Editing an antibody Fv against acylphosphatase

The target was acylphosphatase from Planctomycetota: MERRRVLYAGRVQGVGFRYTAERLAGAYPISGYVKNLADGRVELEAQGMGSDLDAFVDRLGLEMGGKIASATRSDLPVREGESGFEIRY

The starting Fv, with its heavy (H:) and light (L:) chains each numbered sequentially, was: VH: QVQLVQSGAEVKKPGASVKVSCKASGYTFTDYGINWMRQAPGQGLEWMGWIDPDDGVAKYADKFQGRVTFTLDTSISTAYMELSRLRSDDTAVYYCARGTEGNPYLLEYWGQGTLVTVSS VL: DVVMTQSPLSLPVTLGQPASISCRSSQSVLDNKGINYLHWYLQKPGQSPQLLIYKASNRASGVPDRFSGSGSGTDFTLKISRVEAEDVGVYYCMQEFFQPLTFGQGTKLEIK

This is the structural model for those sequences.
Amino acid sequence: MERRRVLYAGRVQGVGFRYTAERLAGAYPISGYVKNLADGRVELEAQGMGSDLDAFVDRLGLEMGGKIASATRSDLPVREGESGFEIRY
Amino acid sequence: QVQLVQSGAEVKKPGASVKVSCKASGYTFTDYGINWMRQAPGQGLEWMGWIDPDDGVAKYADKFQGRVTFTLDTSISTAYMELSRLRSDDTAVYYCARGTEGNPYLLEYWGQGTLVTVSS
Amino acid sequence: DVVMTQSPLSLPVTLGQPASISCRSSQSVLDNKGINYLHWYLQKPGQSPQLLIYKASNRASGVPDRFSGSGSGTDFTLKISRVEAEDVGVYYCMQEFFQPLTFGQGTKLEIK
């Protein structure tokens, strides 16, 4: 069980990026959120087994990679009691 | 009130290119994804990819990567699909379709279709 | 790619009788919130497709209640309780859970 943050830069705040992230997250046993930031980036936090997080992030990149200029990853402490993956505002 | 009106039928020779237009009306063009599909005669529907009119970024199905280009003219609310190096098996009706608010892949409104015939 | 398989491919029906169409996906299209990313479209003769059912069981706006969708995961069914002349056309299931978006082969419904 681990938690990651990914900060996406690029053309990531258009139609579909957060929807696609939320949809794909539902294919994996992960929790967290995806949120537009005021600086134009998208913040994604996801928690689960490392292999599930890798598969999720890789799949999101396959579907949305044309919009992503960079992705910056960092590790976070596991958050207890979190369930589901949602779009935050 | 939402309409997608496509350009007329085209006849092309193998090796040529075709550009199909899809003019949208009745909604804010940049708020909804535009998807492109085709349907060969007597066959089912095939998704070619989509373009986000808000940022102009397209995603192509792997089968069409390198031969298809999606473009926009937001000033006239129009999406375009260009398919190059045409072959006889590219003969099909080509459709544009709009997603819904918040879901670019739920194809709620469709254009009338554009027949492209590729023959020598 | 997720392969969508419909049966039957041809469905002659007597007017006023029920009809049932099956759609199976090669991978589950059910998420962990219980949402099925499976939609049904109808293409009437000479027309473009129109959305009929979304997320397996929800009727699109203006769709009569004689149309219903059911199923989950990999196995889905579209039912018409009493076929009317206006129901003639080709029915497609489509999944949006993973790109590329993929359609079934179509089921041609005809009045006999």

All structures and shifts in binding were computed, not measured.

1. The first round tried L:F97M in CDR-L3. The phenylalanine lay against the target's R23 and A27 (target residues carry no prefix), with a backbone hydrogen bond to R23. What the edit did to predicted binding was reduce it. Methionine kept those contacts, but H:Y105 lost its packing against R23, suggesting a disturbance around that arginine. The starting design remained the template, the best so far and the base for further edits.

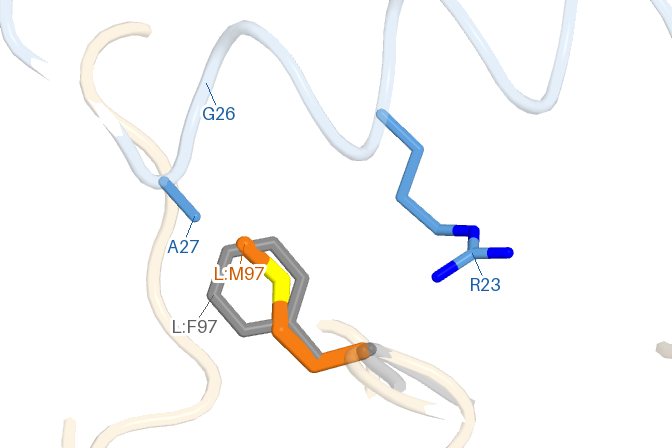
L:F97M beside R23, G26 and A27, with the old side chain gray, the new one orange and target residues blue. In every panel, a dashed line is a polar contact in that particular model; the discussion ignores those that don't recur across predictions.

2. Next came L:D31T, at a CDR-L1 aspartate resting on the helix residue G26. Predicted call: far weaker binding. The variant could not be placed reliably on the target. Perhaps the loop needed aspartate's charge or shape, though the G26 contact alone did not explain so large a loss.

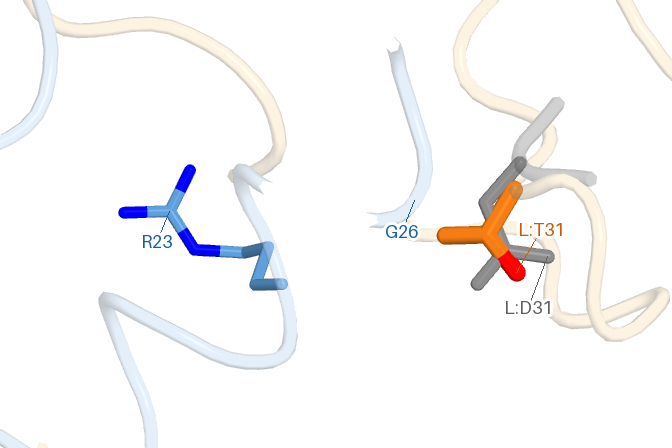
L:D31T near the target's R23 and G26.

3. This round combined H:V57I+H:G102E+L:D31T. The valine touched G66 and K67, the glycine grazed Y19, and the aspartate met G26. The modelled grip loosened sharply, leaving no trustworthy pose. L:D31T was the natural suspect, having been very costly alone.

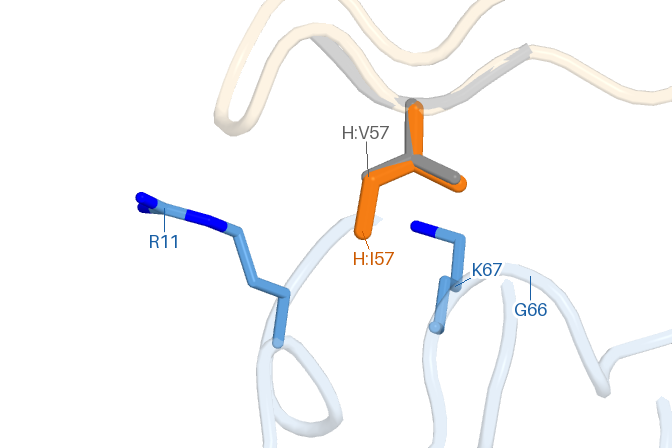
H:V57I overlaid on the template's pose, with R11, G66 and K67.

4. In H:V57I+H:G102E+L:F97M, the same heavy-chain edits accompanied replacement of the phenylalanine that touched R23 and A27. The predicted effect on binding was an improvement, and this became the template. H:I57 reached R11 as well as G66 and K67, H:E102 only grazed Y19, and L:M97 kept A27 and the backbone bond to R23. H:D52 lost packing against V15, and H:Y105 lost its contacts with T20 and R23. Since L:F97M alone had hurt, the gain probably came from the heavy-chain pair, although neither edit was isolated.

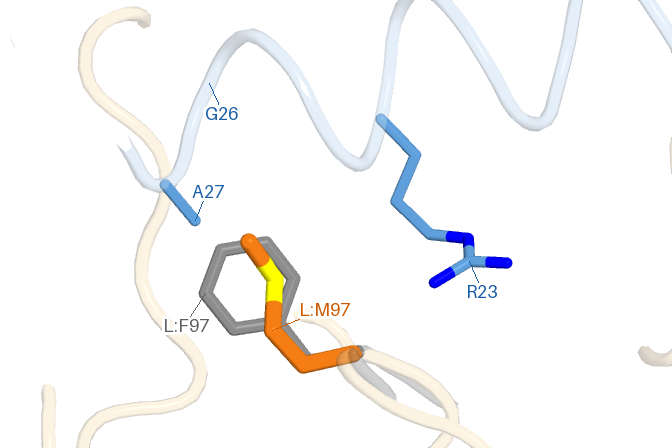
L:F97M with the target's R23, G26 and A27.

5. Attention moved to L:D31S+L:N32S+L:Y37I. The aspartate and asparagine both touched G26, the asparagine hydrogen-bonded to the backbones of G26 and Y28, and the tyrosine leaned on R23. Predicted call: much weaker binding, with no dependable pose. Shrinking all three side chains may have stripped CDR-L1 of its fit around the helix end.

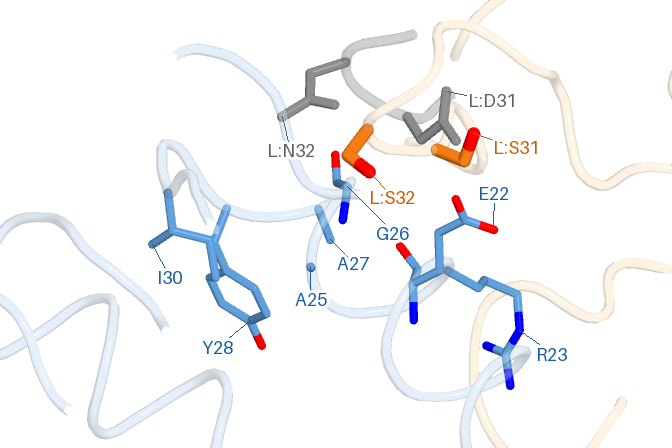
L:N32S and L:D31S overlaid on the template's pose, near R23, G26, A27 and Y28.

6. H:I57Y+L:L30S+L:K33Y replaced the isoleucine touching R11, G66 and K67, a leucine skimming G26, and a lysine that formed a salt bridge with E22 and a hydrogen bond to the F85 backbone. The predicted grip loosened. H:Y57 bonded to the E63 backbone and touched M64, G66 and K67, while L:S30 made no lasting contact. L:Y33 met G26 and G84 and kept the F85 bond, but the salt bridge was gone. That loss may have outweighed the new packing.

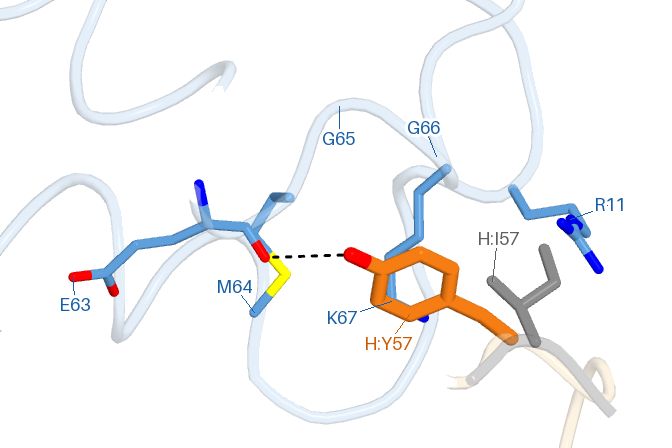
H:I57Y among R11, E63, M64, G66 and K67.

7. H:D54Y+H:K59L changed two CDR-H2 residues, an aspartate at the edge of R11 and a lysine hydrogen-bonded to the L62 backbone. What the pair did to computed binding was reduce it. The tyrosine settled against Q13 and G14 and the leucine against M64, G66 and K67, while H:I57 lost G66. Leucine's side chain cannot donate a hydrogen bond, and tyrosine removed a negative charge near R11, so either change could have been responsible.

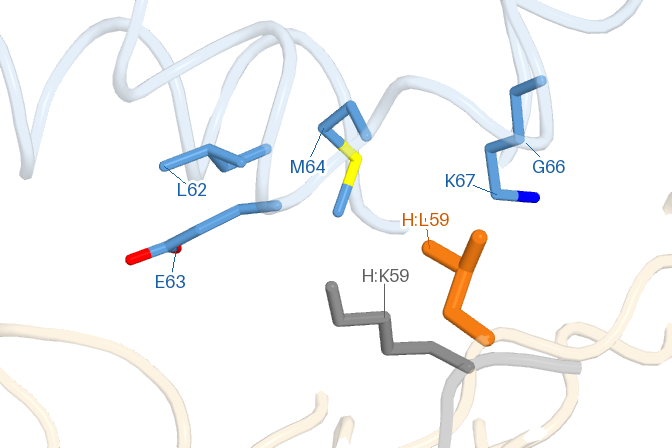
H:K59L beside L62, M64, G66 and K67.

8. This round looked at L:Q99Y. The glutamine lay against E63, and its backbone hydrogen-bonded to R59 and E63. Predicted call: a steep drop in binding. No reliable pose emerged, but a bulky ring might have pushed this stretch of CDR-L3 out of bonding position.

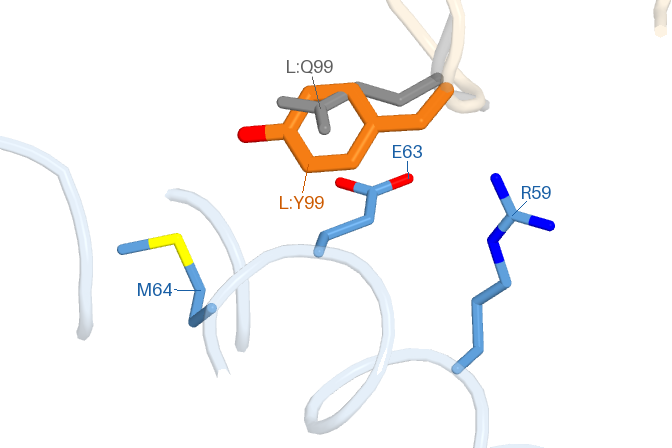
L:Q99Y overlaid on the template's pose, with R59, E63 and M64.

9. H:D31F replaced a CDR-H1 aspartate that only brushed V15. The modelled grip loosened greatly, and the complex had no convincing arrangement. So faint a contact did not explain the result.

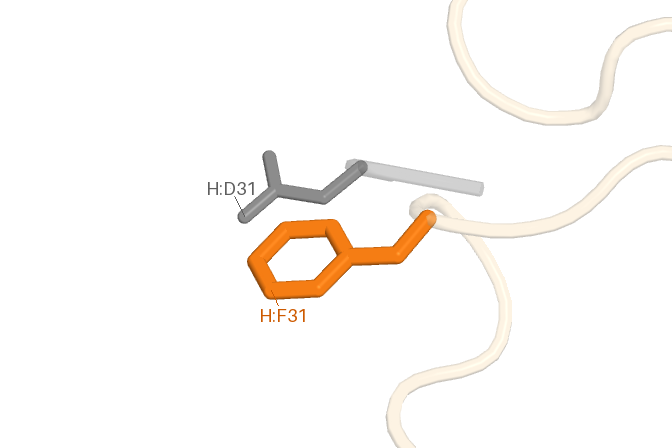
H:D31F, with no target residue close enough to be drawn.

10. H:T100V+L:D31T altered a CDR-H3 threonine with no persistent target contact and the aspartate beside G26. The effect on predicted binding was a large reduction, again without a reliable pose. Every variant carrying L:D31T had fared this way, so little could be learned about H:T100V.

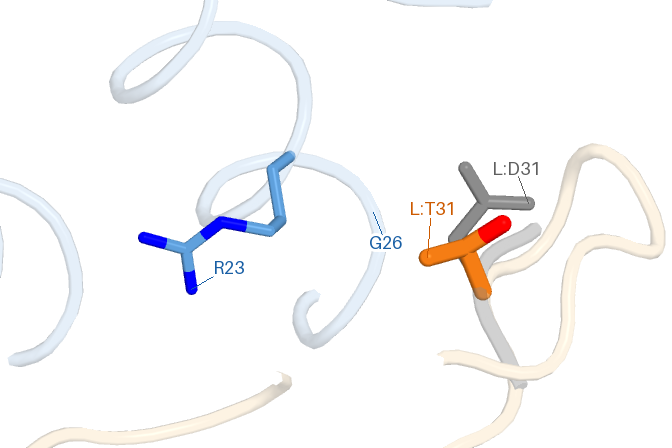
L:D31T alongside R23 and G26.

11. Next was H:I57E+L:Q99E, at the isoleucine touching R11, G66 and K67 and the glutamine engaging R59 and E63. Predicted call: far weaker binding, with no credible placement. A glutamate beside E63 could have been repelled, and one at H:57 could have spoiled nonpolar packing despite the positive charges nearby.

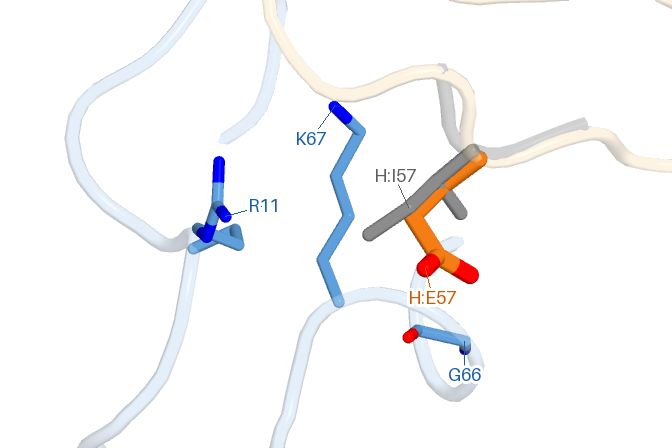
H:I57E overlaid on the template's pose, near R11, G66 and K67.

12. H:I57F changed only that isoleucine, still in contact with R11, G66 and K67. The predicted grip tightened, making this the template. Phenylalanine traded R11 for M64 and kept G66 and K67. Nearby, H:W50 exchanged K67 for V15 and M64, and H:D52 regained packing against V15. The ring plausibly helped gather a small hydrophobic cluster around the target's methionine.

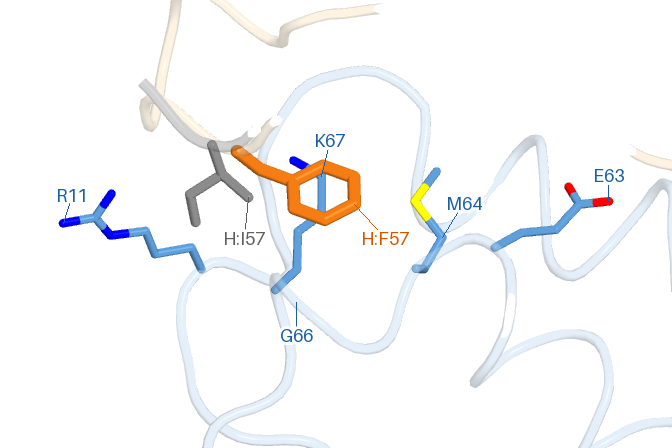
H:I57F with R11, M64, G66 and K67.

13. L:E96Y replaced a glutamate that hydrogen-bonded to Y19 and held R23 through a salt bridge, a backbone hydrogen bond and packing. What this did to expected binding was cut it severely. Tyrosine made only glancing contact with Y19 and R23. A neutral ring apparently could not stand in for a carboxylate that served both residues.

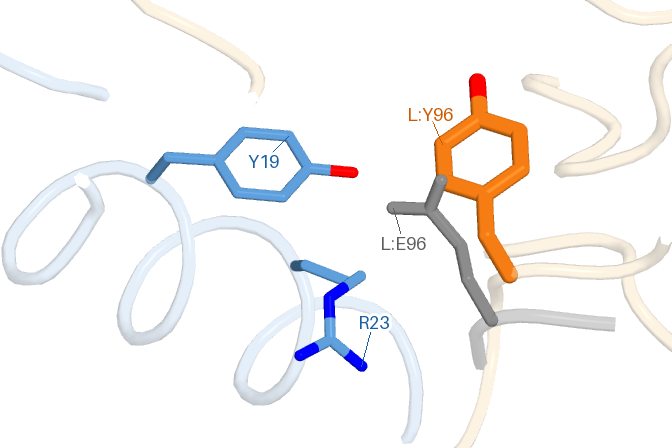
L:E96Y beside the target's Y19 and R23.

14. This round examined H:G33V+L:N32F+L:E96W. The glycine skimmed V15, the asparagine bonded to the G26 and Y28 backbones, and the glutamate held Y19 and R23. Predicted call: much weaker binding, and no dependable pose. Replacing two polar side chains with large rings was the likelier cause, though the valine's share was unknown.

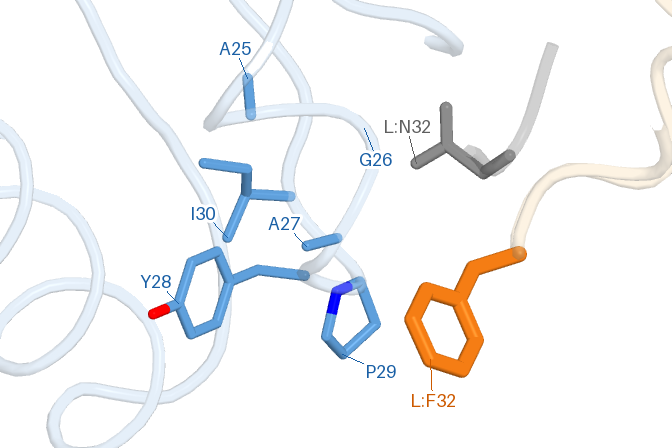
L:N32F along the target's A25 to I30.

15. H:G33L+H:F57I enlarged the glycine near V15 and returned the phenylalanine touching M64, G66 and K67 to isoleucine. The computed grip tightened, and both edits entered the template. H:L33 nestled against V15, H:I57 swapped M64 for R11, and H:D54 gained a salt bridge to R11. H:W50 returned to K67, while H:D52 added packing there but lost its bond to the V15 backbone. This design differed from the round 4 template only by H:G33L, so the leucine earned the credit, probably by filling space beside V15.

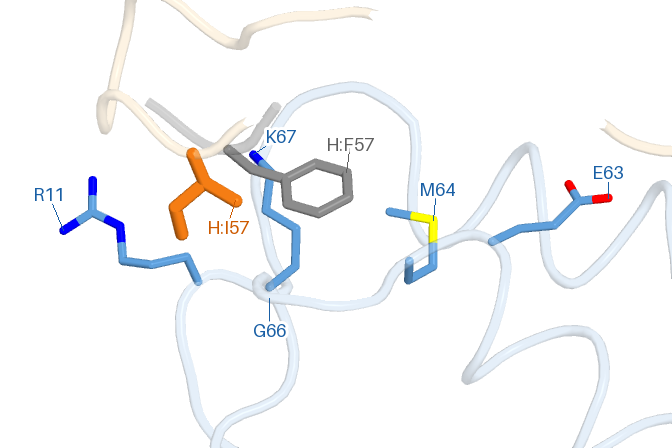
H:F57I among R11, M64, G66 and K67.

16. L:F98V shortened a phenylalanine that lay across L24, A27 and R59. Its predicted effect on binding was a large reduction, so the template stood. Valine merely brushed R23, L24, R59 and E63. The H:D54 salt bridge to R11 and the L:M97 packing against R23 also disappeared. Valine was presumably too short to span this helical surface.

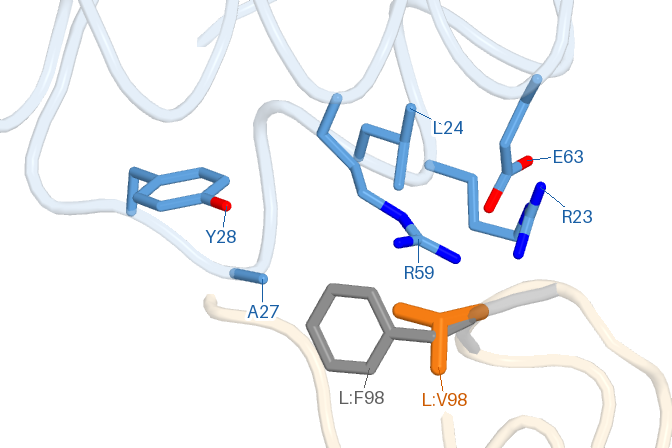
L:F98V facing R23, L24, A27, R59 and E63.

The best design was the round 15 template, which carried H:G33L+H:V57I+H:G102E+L:F97M. It had a confidently modelled interface and was predicted to bind far better than the starting Fv.

Its sequence was: VH: QVQLVQSGAEVKKPGASVKVSCKASGYTFTDYLINWMRQAPGQGLEWMGWIDPDDGIAKYADKFQGRVTFTLDTSISTAYMELSRLRSDDTAVYYCARGTEENPYLLEYWGQGTLVTVSS VL: DVVMTQSPLSLPVTLGQPASISCRSSQSVLDNKGINYLHWYLQKPGQSPQLLIYKASNRASGVPDRFSGSGSGTDFTLKISRVEAEDVGVYYCMQEMFQPLTFGQGTKLEIK

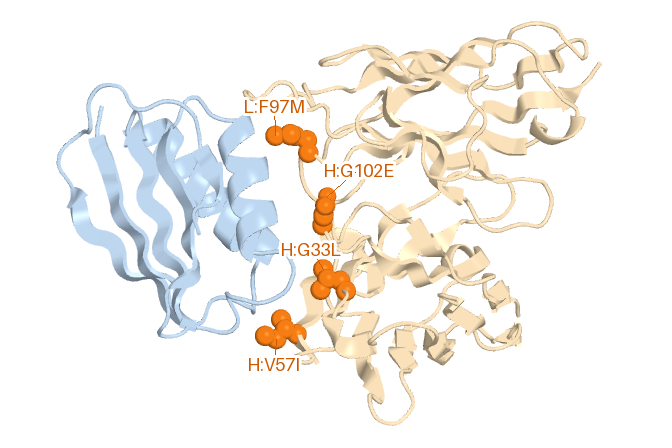
The whole final complex, with the target pale blue, the binder pale orange and side chains that differ from the start as orange spheres.

On the light chain, the predictions favored preserving the contacts with the target's helices. The clearest cases were an acidic L:E96 for Y19 and R23, a large aromatic L:F98 across L24, A27 and R59, aspartate at L:31 beside G26, and glutamine at L:99 beside E63. Combined edits gave weaker support for keeping hydrogen bonding at L:N32, the ring of L:Y37 and the positive charge of L:K33 opposite E22.

On the heavy chain, they favored well-placed hydrophobic bulk: leucine at H:33 against V15, and a nonpolar side chain at H:57 against G66 and K67. Phenylalanine beat isoleucine there but was never tried with H:L33. Around these positions, the best model kept H:D52, H:D54 and H:D55 facing the basic R11 and K67, H:K59 bonded to the L62 backbone, and CDR-H3 against Y19.

The predictions argued against shrinking L:F98, putting threonine at L:31 or phenylalanine at H:31, and trading salt bridges or hydrogen bonds for extra bulk, even where the larger residue found new contacts.